Substitutions in a minibinder against an Asp23/Gls24 family protein

The target was an Asp23/Gls24 family envelope stress response protein from Mycobacteriaceae.

Target sequence: MAEIGPDVDPGERGRLTVRNRAVERITEAAALHAPGVHRHGSGLGRLAGRELPRIDVDVAGDRVRADVEVAVEWGRPLADTAAAVRREITDALTHHGGLVVDGVRVHVAAVIPPSAQPQRSVT

Starting minibinder sequence: DPITVEEVLRLIRDAEDSFRNNLALVERGETTIPQLLAPGMRRYLRRGIRQLRQLRRDLEAGRVSREEAARRRFEILLEGMRVAAQN

Backbone model:
Amino acid sequence: MAEIGPDVDPGERGRLTVRNRAVERITEAAALHAPGVHRHGSGLGRLAGRELPRIDVDVAGDRVRADVEVAVEWGRPLADTAAAVRREITDALTHHGGLVVDGVRVHVAAVIPPSAQPQRSVT
Amino acid sequence: DPITVEEVLRLIRDAEDSFRNNLALVERGETTIPQLLAPGMRRYLRRGIRQLRQLRRDLEAGRVSREEAARRRFEILLEGMRVAAQN
Repeated sequence: MAEIGPDVDPGERGRLTVRNRAVERITEAAALHAPGVHRHGSGLGRLAGRELPRIDVDVAGDRVRADVEVAVEWGRPLADTAAAVRREITDALTHHGGLVVDGVRVHVAAVIPPSAQPQRSVT
Repeated sequence: DPITVEEVLRLIRDAEDSFRNNLALVERGETTIPQLLAPGMRRYLRRGIRQLRQLRRDLEAGRVSREEAARRRFEILLEGMRVAAQN
């Protein structure tokens, strides 16, 4: 984005970069809090930039837009899970980020093996 | 606390709903998820819907235990990962 141009002083660029990274961290943690969403893409996928969740935020003043890609356990309702992720992100950015959320788009980019079913402790 | 019959029923219903929604996306061409585009996915999803529905009925009727129902649900899901790997 050309919004940070050559006229921005170096200190302000550093503060903007730190703020954006903090917003990305909040967004990622919120996405991973949704049931059935997990990190995915270690190894060669990481080298090719295919890690999930993939977070893209645009912060302007006190406002934010987020575009997020997630990996979801196979067998979960994908649309409901995406909606849950959107709610988690909106709540986190509002309450922890102090931001006005202009929009959150969530896409399921991959499905991953389901978690093992719970088992009772024996004895 | 042990897993309840009601919790297993919910898990089966969730999987059935997921399969129905995924099948609709595949049939309408409205997905880019690579695993949903694998050959055989439509056939697997249709079969899975029937299997999950019957499993739910069997559990409701007491014809299977909650532990066996949970195991069969998991096996149905795992087959989907094998089908998804057939790119």

All structures and binding outcomes described here were predicted from modeled complexes of the two proteins, not measured.

The first trial made the substitution Q35->N in a binder loop, and in the modeled complex the variant was predicted to bind far less favorably than the starting design. Q35 had rested against target V111 and hydrogen-bonded to its backbone. With asparagine, the binder could not be placed reliably on the target. Asparagine keeps the amide but is one carbon shorter, so it may have lacked the necessary reach.

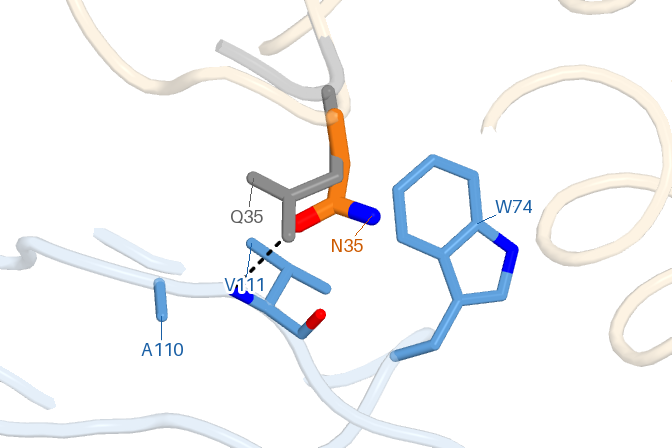
Q35->N near target W74, A110 and V111, with the old side chain in gray, the new one in orange and target residues in blue. Here and below, any dashes link polar atoms that lie close in one sampled model; the text goes by what most predictions agree on, which may be fewer bonds.

Relative to the starting design, N21->E in the first helix made the protein a far better predicted binder. N21 had made no lasting contact, whereas glutamate lay against target P77 and L78 and hydrogen-bonded to the backbone of target L78 and A79. These two residues begin a helix, where free backbone NH groups and a partial positive charge probably suited a carboxylate. Nearby, binder D14 reached target P77, binder N22 met target W74, and binder A15 formed a backbone hydrogen bond with target G75, although binder M81 left target I112. N21->E was carried forward.

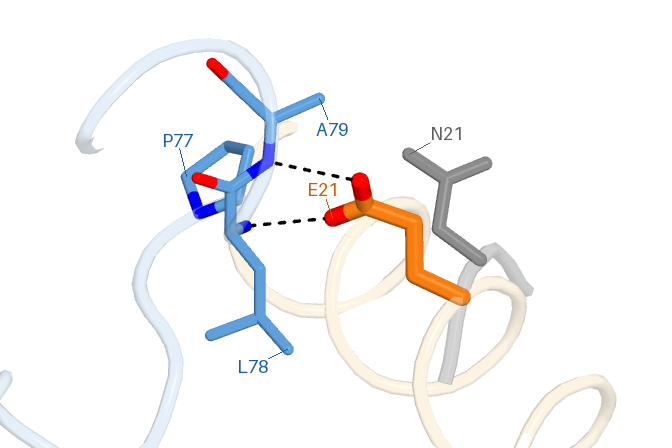
N21->E beside target P77, L78 and A79.

Variant L77->Y, in the binder's third helix, was assessed next and showed a large loss in predicted affinity. The leucine had fitted against target W74, G75 and P114, and the tyrosine variant had no dependable bound arrangement. A longer, rigid ring with a polar tip was probably hard to accommodate among those residues.

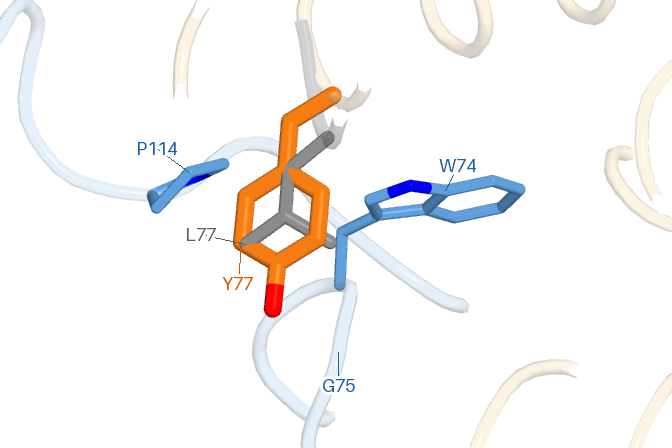
L77->Y with target W74, G75 and P114.

Given S18->F in the first helix, binding was expected to be greatly diminished. The serine had sat against target G75 and R76, with a hydrogen bond to the R76 backbone. The variant yielded no trustworthy complex. Phenylalanine has no hydroxyl to offer, and its ring likely needed more room than this close approach to the target loop allowed.

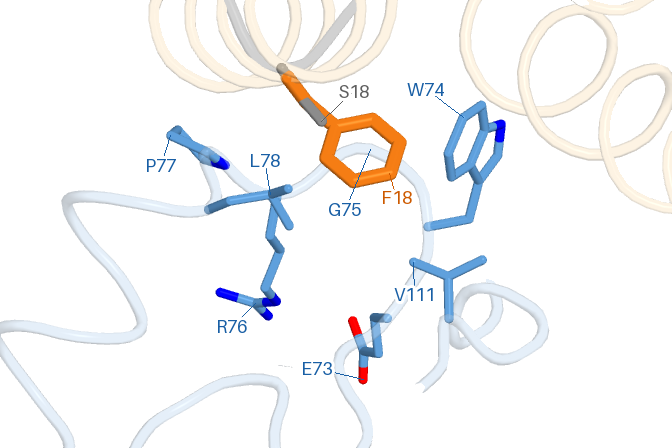
S18->F, with the variant laid onto the earlier design's pose, near target W74, G75, R76 and P77.

In the Q35->F variant, the predicted interaction with the target was roughly preserved. Phenylalanine gave up the hydrogen bond to target V111 but still touched that residue and also reached target W74. Contacts along the binder's first helix shifted too, with some lost and new hydrogen bonds from S18 and N22 to the target backbone. The glutamine's hydrogen bond thus seemed replaceable when other contacts compensated. With no clear gain, Q35 stayed.

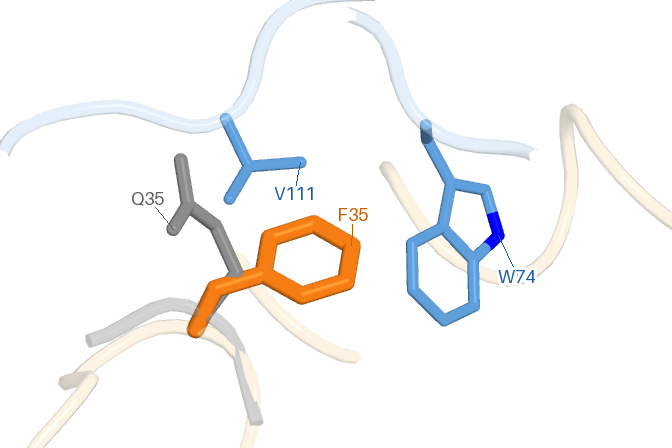
Q35->F, with the old binder laid onto the new pose, beside target W74 and V111.

In terms of predicted binding, R66->Q in the third helix was neither a gain nor a loss relative to the best design so far. Neither side chain touched the target consistently, which may explain why removing the charge mattered little. The backbone hydrogen bond between binder A15 and target G75 disappeared without evident cost. The substitution was not kept.

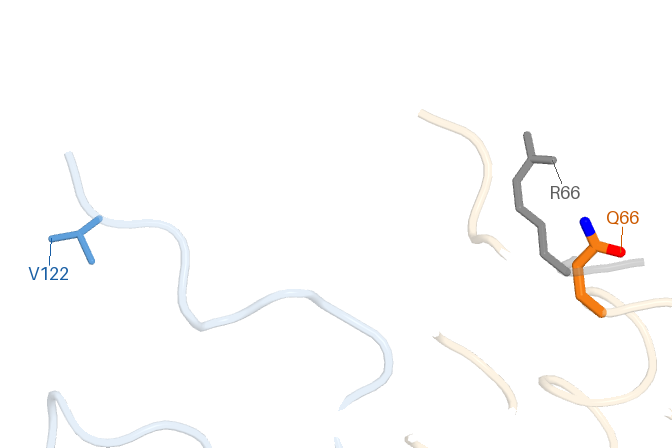
R66->Q, shown with target V122.

In simulations of the complex, the F19->M variant was predicted to bind less favorably than the best design so far. F19, on the first helix, had leaned on target W74, while methionine found no stable partner. Binder E21 also lost its contact with target P77, though binder M81 regained target I112. A flat aromatic ring probably supported the tryptophan better than a slender, flexible chain could.

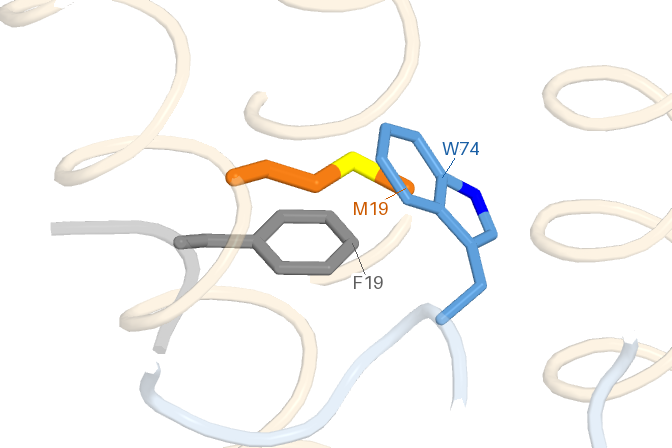
F19->M next to target W74.

Relative to the best design so far, Q35->I made the protein a far poorer predicted binder. Isoleucine touched target W74 but lost both the packing and the hydrogen bond with target V111. Since phenylalanine had been tolerated, a nonpolar side chain was not in itself the problem. Isoleucine's shorter, branched shape may have fitted this loop position badly.

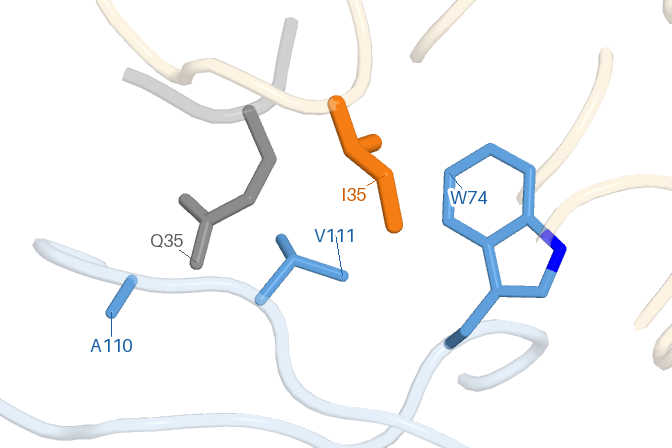
Q35->I among target W74, A110 and V111.

Variant L36->F, in the same binder loop, showed a large loss in computed affinity for the target. L36 had been one of several side chains surrounding target W74, and with phenylalanine no convincing binding mode emerged. The space beside the tryptophan may have been too tight for a ring, even a hydrophobic one.

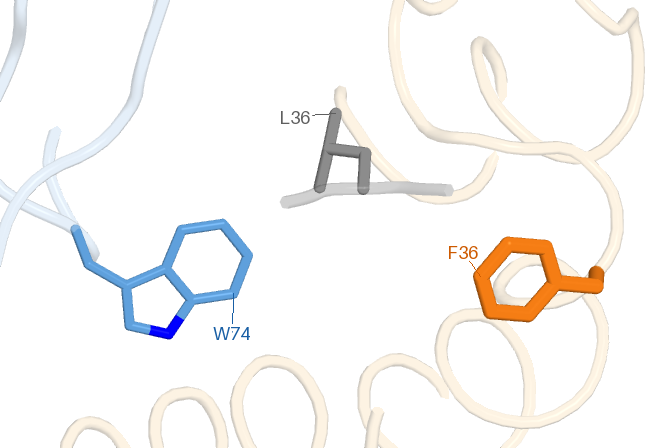
L36->F, with the variant laid onto the earlier design's pose, beside target W74.

Given M81->V in the third helix, the model expected much weaker binding. Methionine had spanned target W74 and P113, but valine reached only P113. Binder E21, N22 and I33 also lost their packing against target P77, W74 and A109, respectively. The long side chain appeared to bridge two target loops, and shortening it may have loosened the fit more widely.

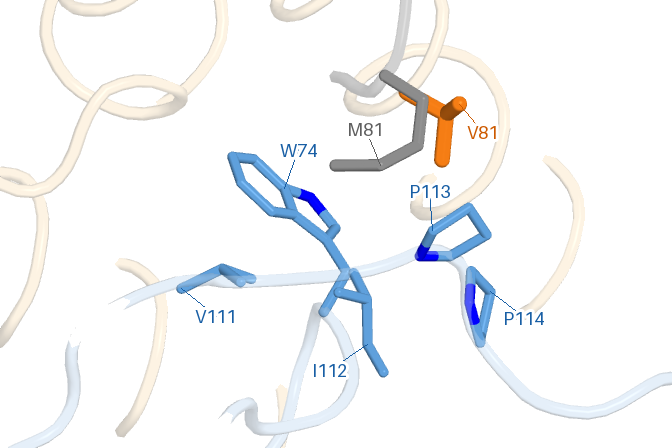
M81->V with target W74 and V111 through P114.

In the E21->V variant, the modeled interaction was greatly weakened. Valine kept none of the glutamate's contacts with target P77, L78 and A79. Binder A15, N22 and I33 lost contacts as well, while binder M81 regained target I112. Valine's side chain is short and cannot accept hydrogen bonds, so the result supported the idea that the start of the target helix favored an acceptor with enough reach.

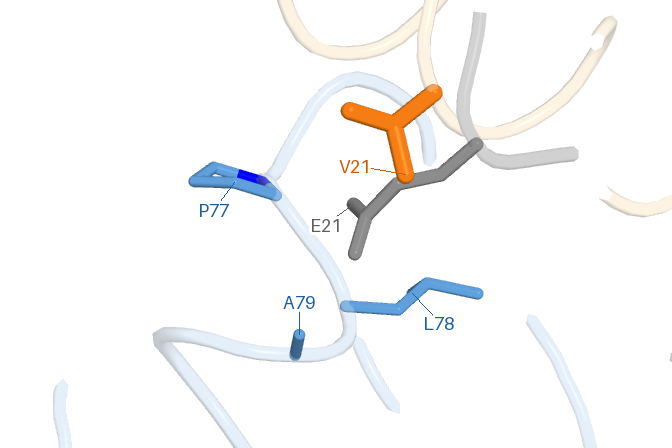
E21->V near target P77, L78 and A79.

For predicted binding, N22->Y in the first helix was neither a step forward nor a step back. Asparagine had touched only target W74. Tyrosine added target G75 and L78, along with hydrogen bonds to the backbone of target G75 and R76. Elsewhere, binder S18 and M81 gained contacts while D14, A15 and I33 lost some. The changes may have offset one another, and the richer set of contacts at this position brought no clear benefit. N22 was retained.

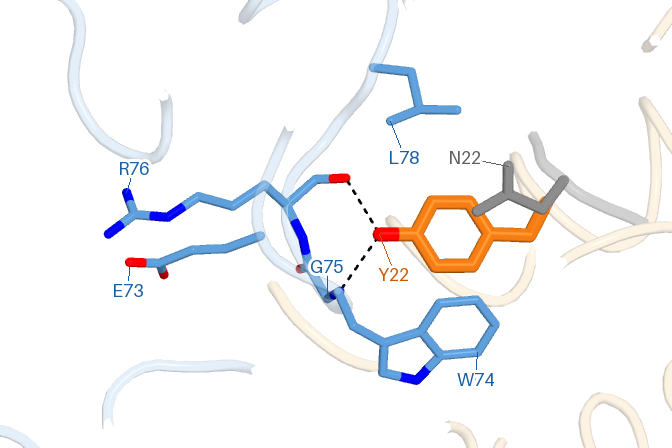
N22->Y with target W74, G75, R76 and L78.

In the simulated complex, the R73->L variant was predicted to bind far less favorably than the best design so far. R73, on the binder's third helix, had no persistent contact with the target, yet the variant's position on the target became uncertain. The contacts did not explain this result.

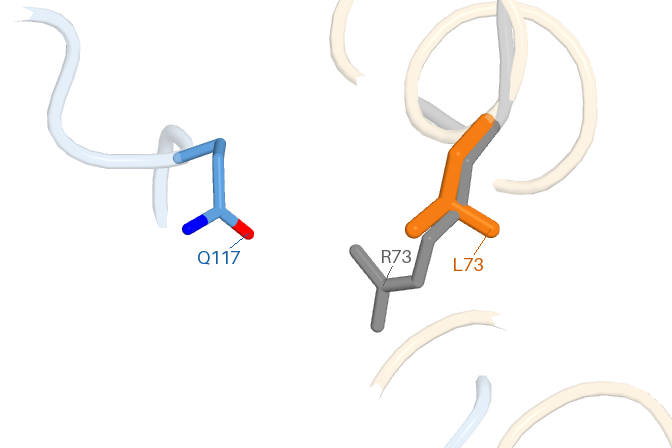
R73->L, with the variant laid onto the earlier design's pose, shown with target Q117.

Compared with the best design so far, D1->W gave an about equivalent predicted binder. The aspartate at the binder's N terminus had not engaged the target, whereas tryptophan lay against target P118 and Q119. Contacts near the ends of two chains are often mobile, which may be why these added little. D1 stayed.

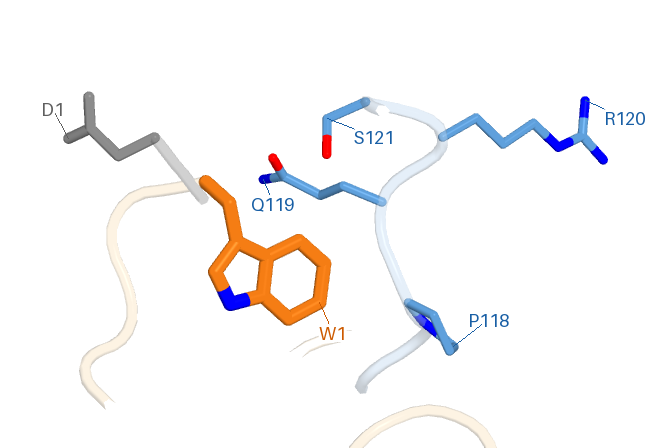
D1->W alongside target P118, Q119, R120 and S121.

Variant N22->T, assessed against the target, showed essentially no change in predicted affinity and was not kept. Threonine touched target W74 as asparagine had. Binder M81 gained target I112, while binder E21 and M41 lost their packing against target P77 and W74, respectively. Together with the tyrosine result, this suggested that position 22 could meet the tryptophan with side chains of quite different sizes.

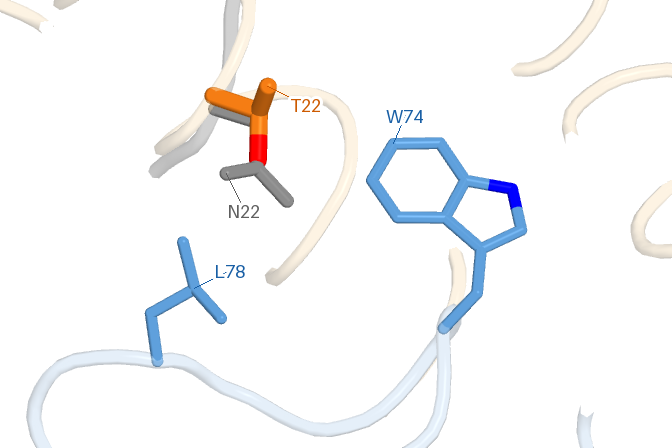
N22->T near target W74 and L78.

Given D17->I in the first helix, binding was expected to improve. Aspartate had made no steady contact, but isoleucine settled against target P77, with no other contacts changing. A proline ring offers a nonpolar surface, which a hydrocarbon side chain probably covered more favorably than a carboxylate could. D17->I was carried forward alongside N21->E.

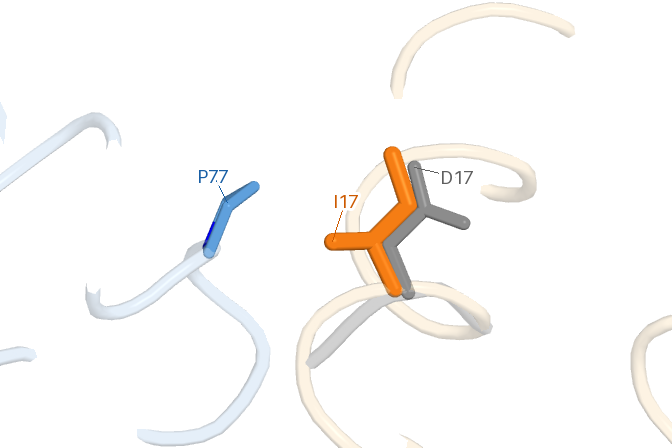
D17->I beside target P77.

When Q35->I was tried again, now on the design carrying D17->I + N21->E, the predicted interaction was weakened. This time isoleucine stayed against target V111, though without the hydrogen bond, and binder M81 picked up target P114. Touching V111 was apparently not enough. Glutamine had paired that contact with a hydrogen bond and phenylalanine with packing against target W74, while isoleucine managed neither combination in either trial.

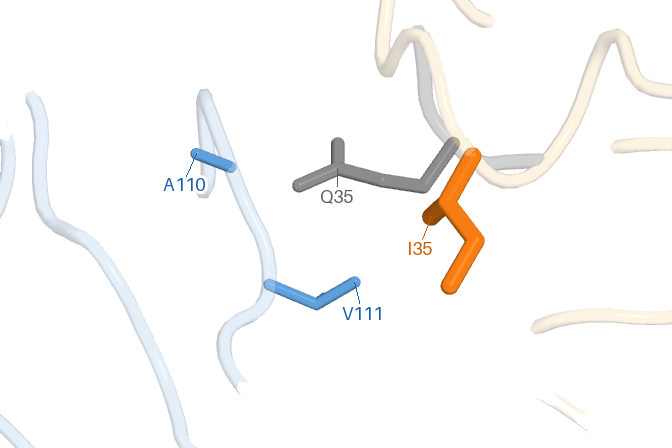
Q35->I with target A110 and V111.

In terms of predicted binding, D14->F in the first helix was a step backward from the best design so far. Both aspartate and phenylalanine touched target P77, so the contacts left the loss unexplained. With binder I17 already against that proline, a bulky ring one helical turn away may have had little surface left to cover.

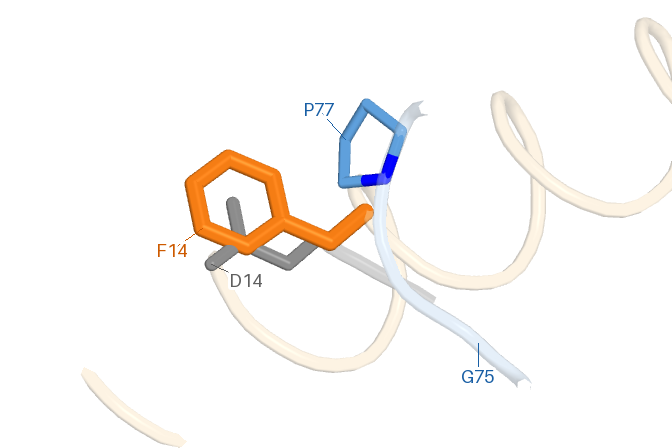
D14->F near target G75 and P77.

The best design overall carried D17->I + N21->E. It was predicted to bind far better than the starting design, and its interface was modeled with confidence.

Final sequence: DPITVEEVLRLIRDAEISFRENLALVERGETTIPQLLAPGMRRYLRRGIRQLRQLRRDLEAGRVSREEAARRRFEILLEGMRVAAQN

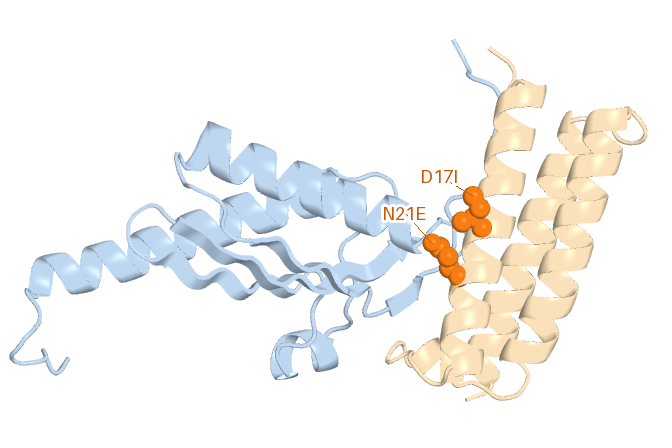
The whole final complex, with the target in pale blue, the binder in pale orange and the side chains that differ from the start, I17 and E21, as orange spheres.

The predictions favored a binder that surrounded target W74 with well-fitted, mostly hydrophobic side chains: F19, L36, Y44, L45, L77 and M81, with Y44 also supplying a hydrogen bond. Among the residues tried, this meant an aromatic ring at 19, leucines at 36 and 77, and a long methionine at 81. Along the first helix, they favored a small serine at 18 against the target backbone, a nonpolar isoleucine at 17 on target P77, and a glutamate at 21 to meet the backbone of target L78 and A79. Position 35 did best with glutamine or phenylalanine beside target V111. Binder I33 on the target's V108 to V111 stretch, and binder F74 and L78 on target P114, completed the interface but were not varied.

The predictions disfavored aromatic rings at binder positions 14, 18, 36 and 77, methionine at 19, valine at 21 or 81, and asparagine or isoleucine at 35. They also disfavored leucine in place of R73, although that arginine made no steady contact. The substitutions tried at 1, 22 and 66 were tolerated without benefit. Both predicted gains came from giving an unengaged position on the first helix a side chain suited to the target surface next to it.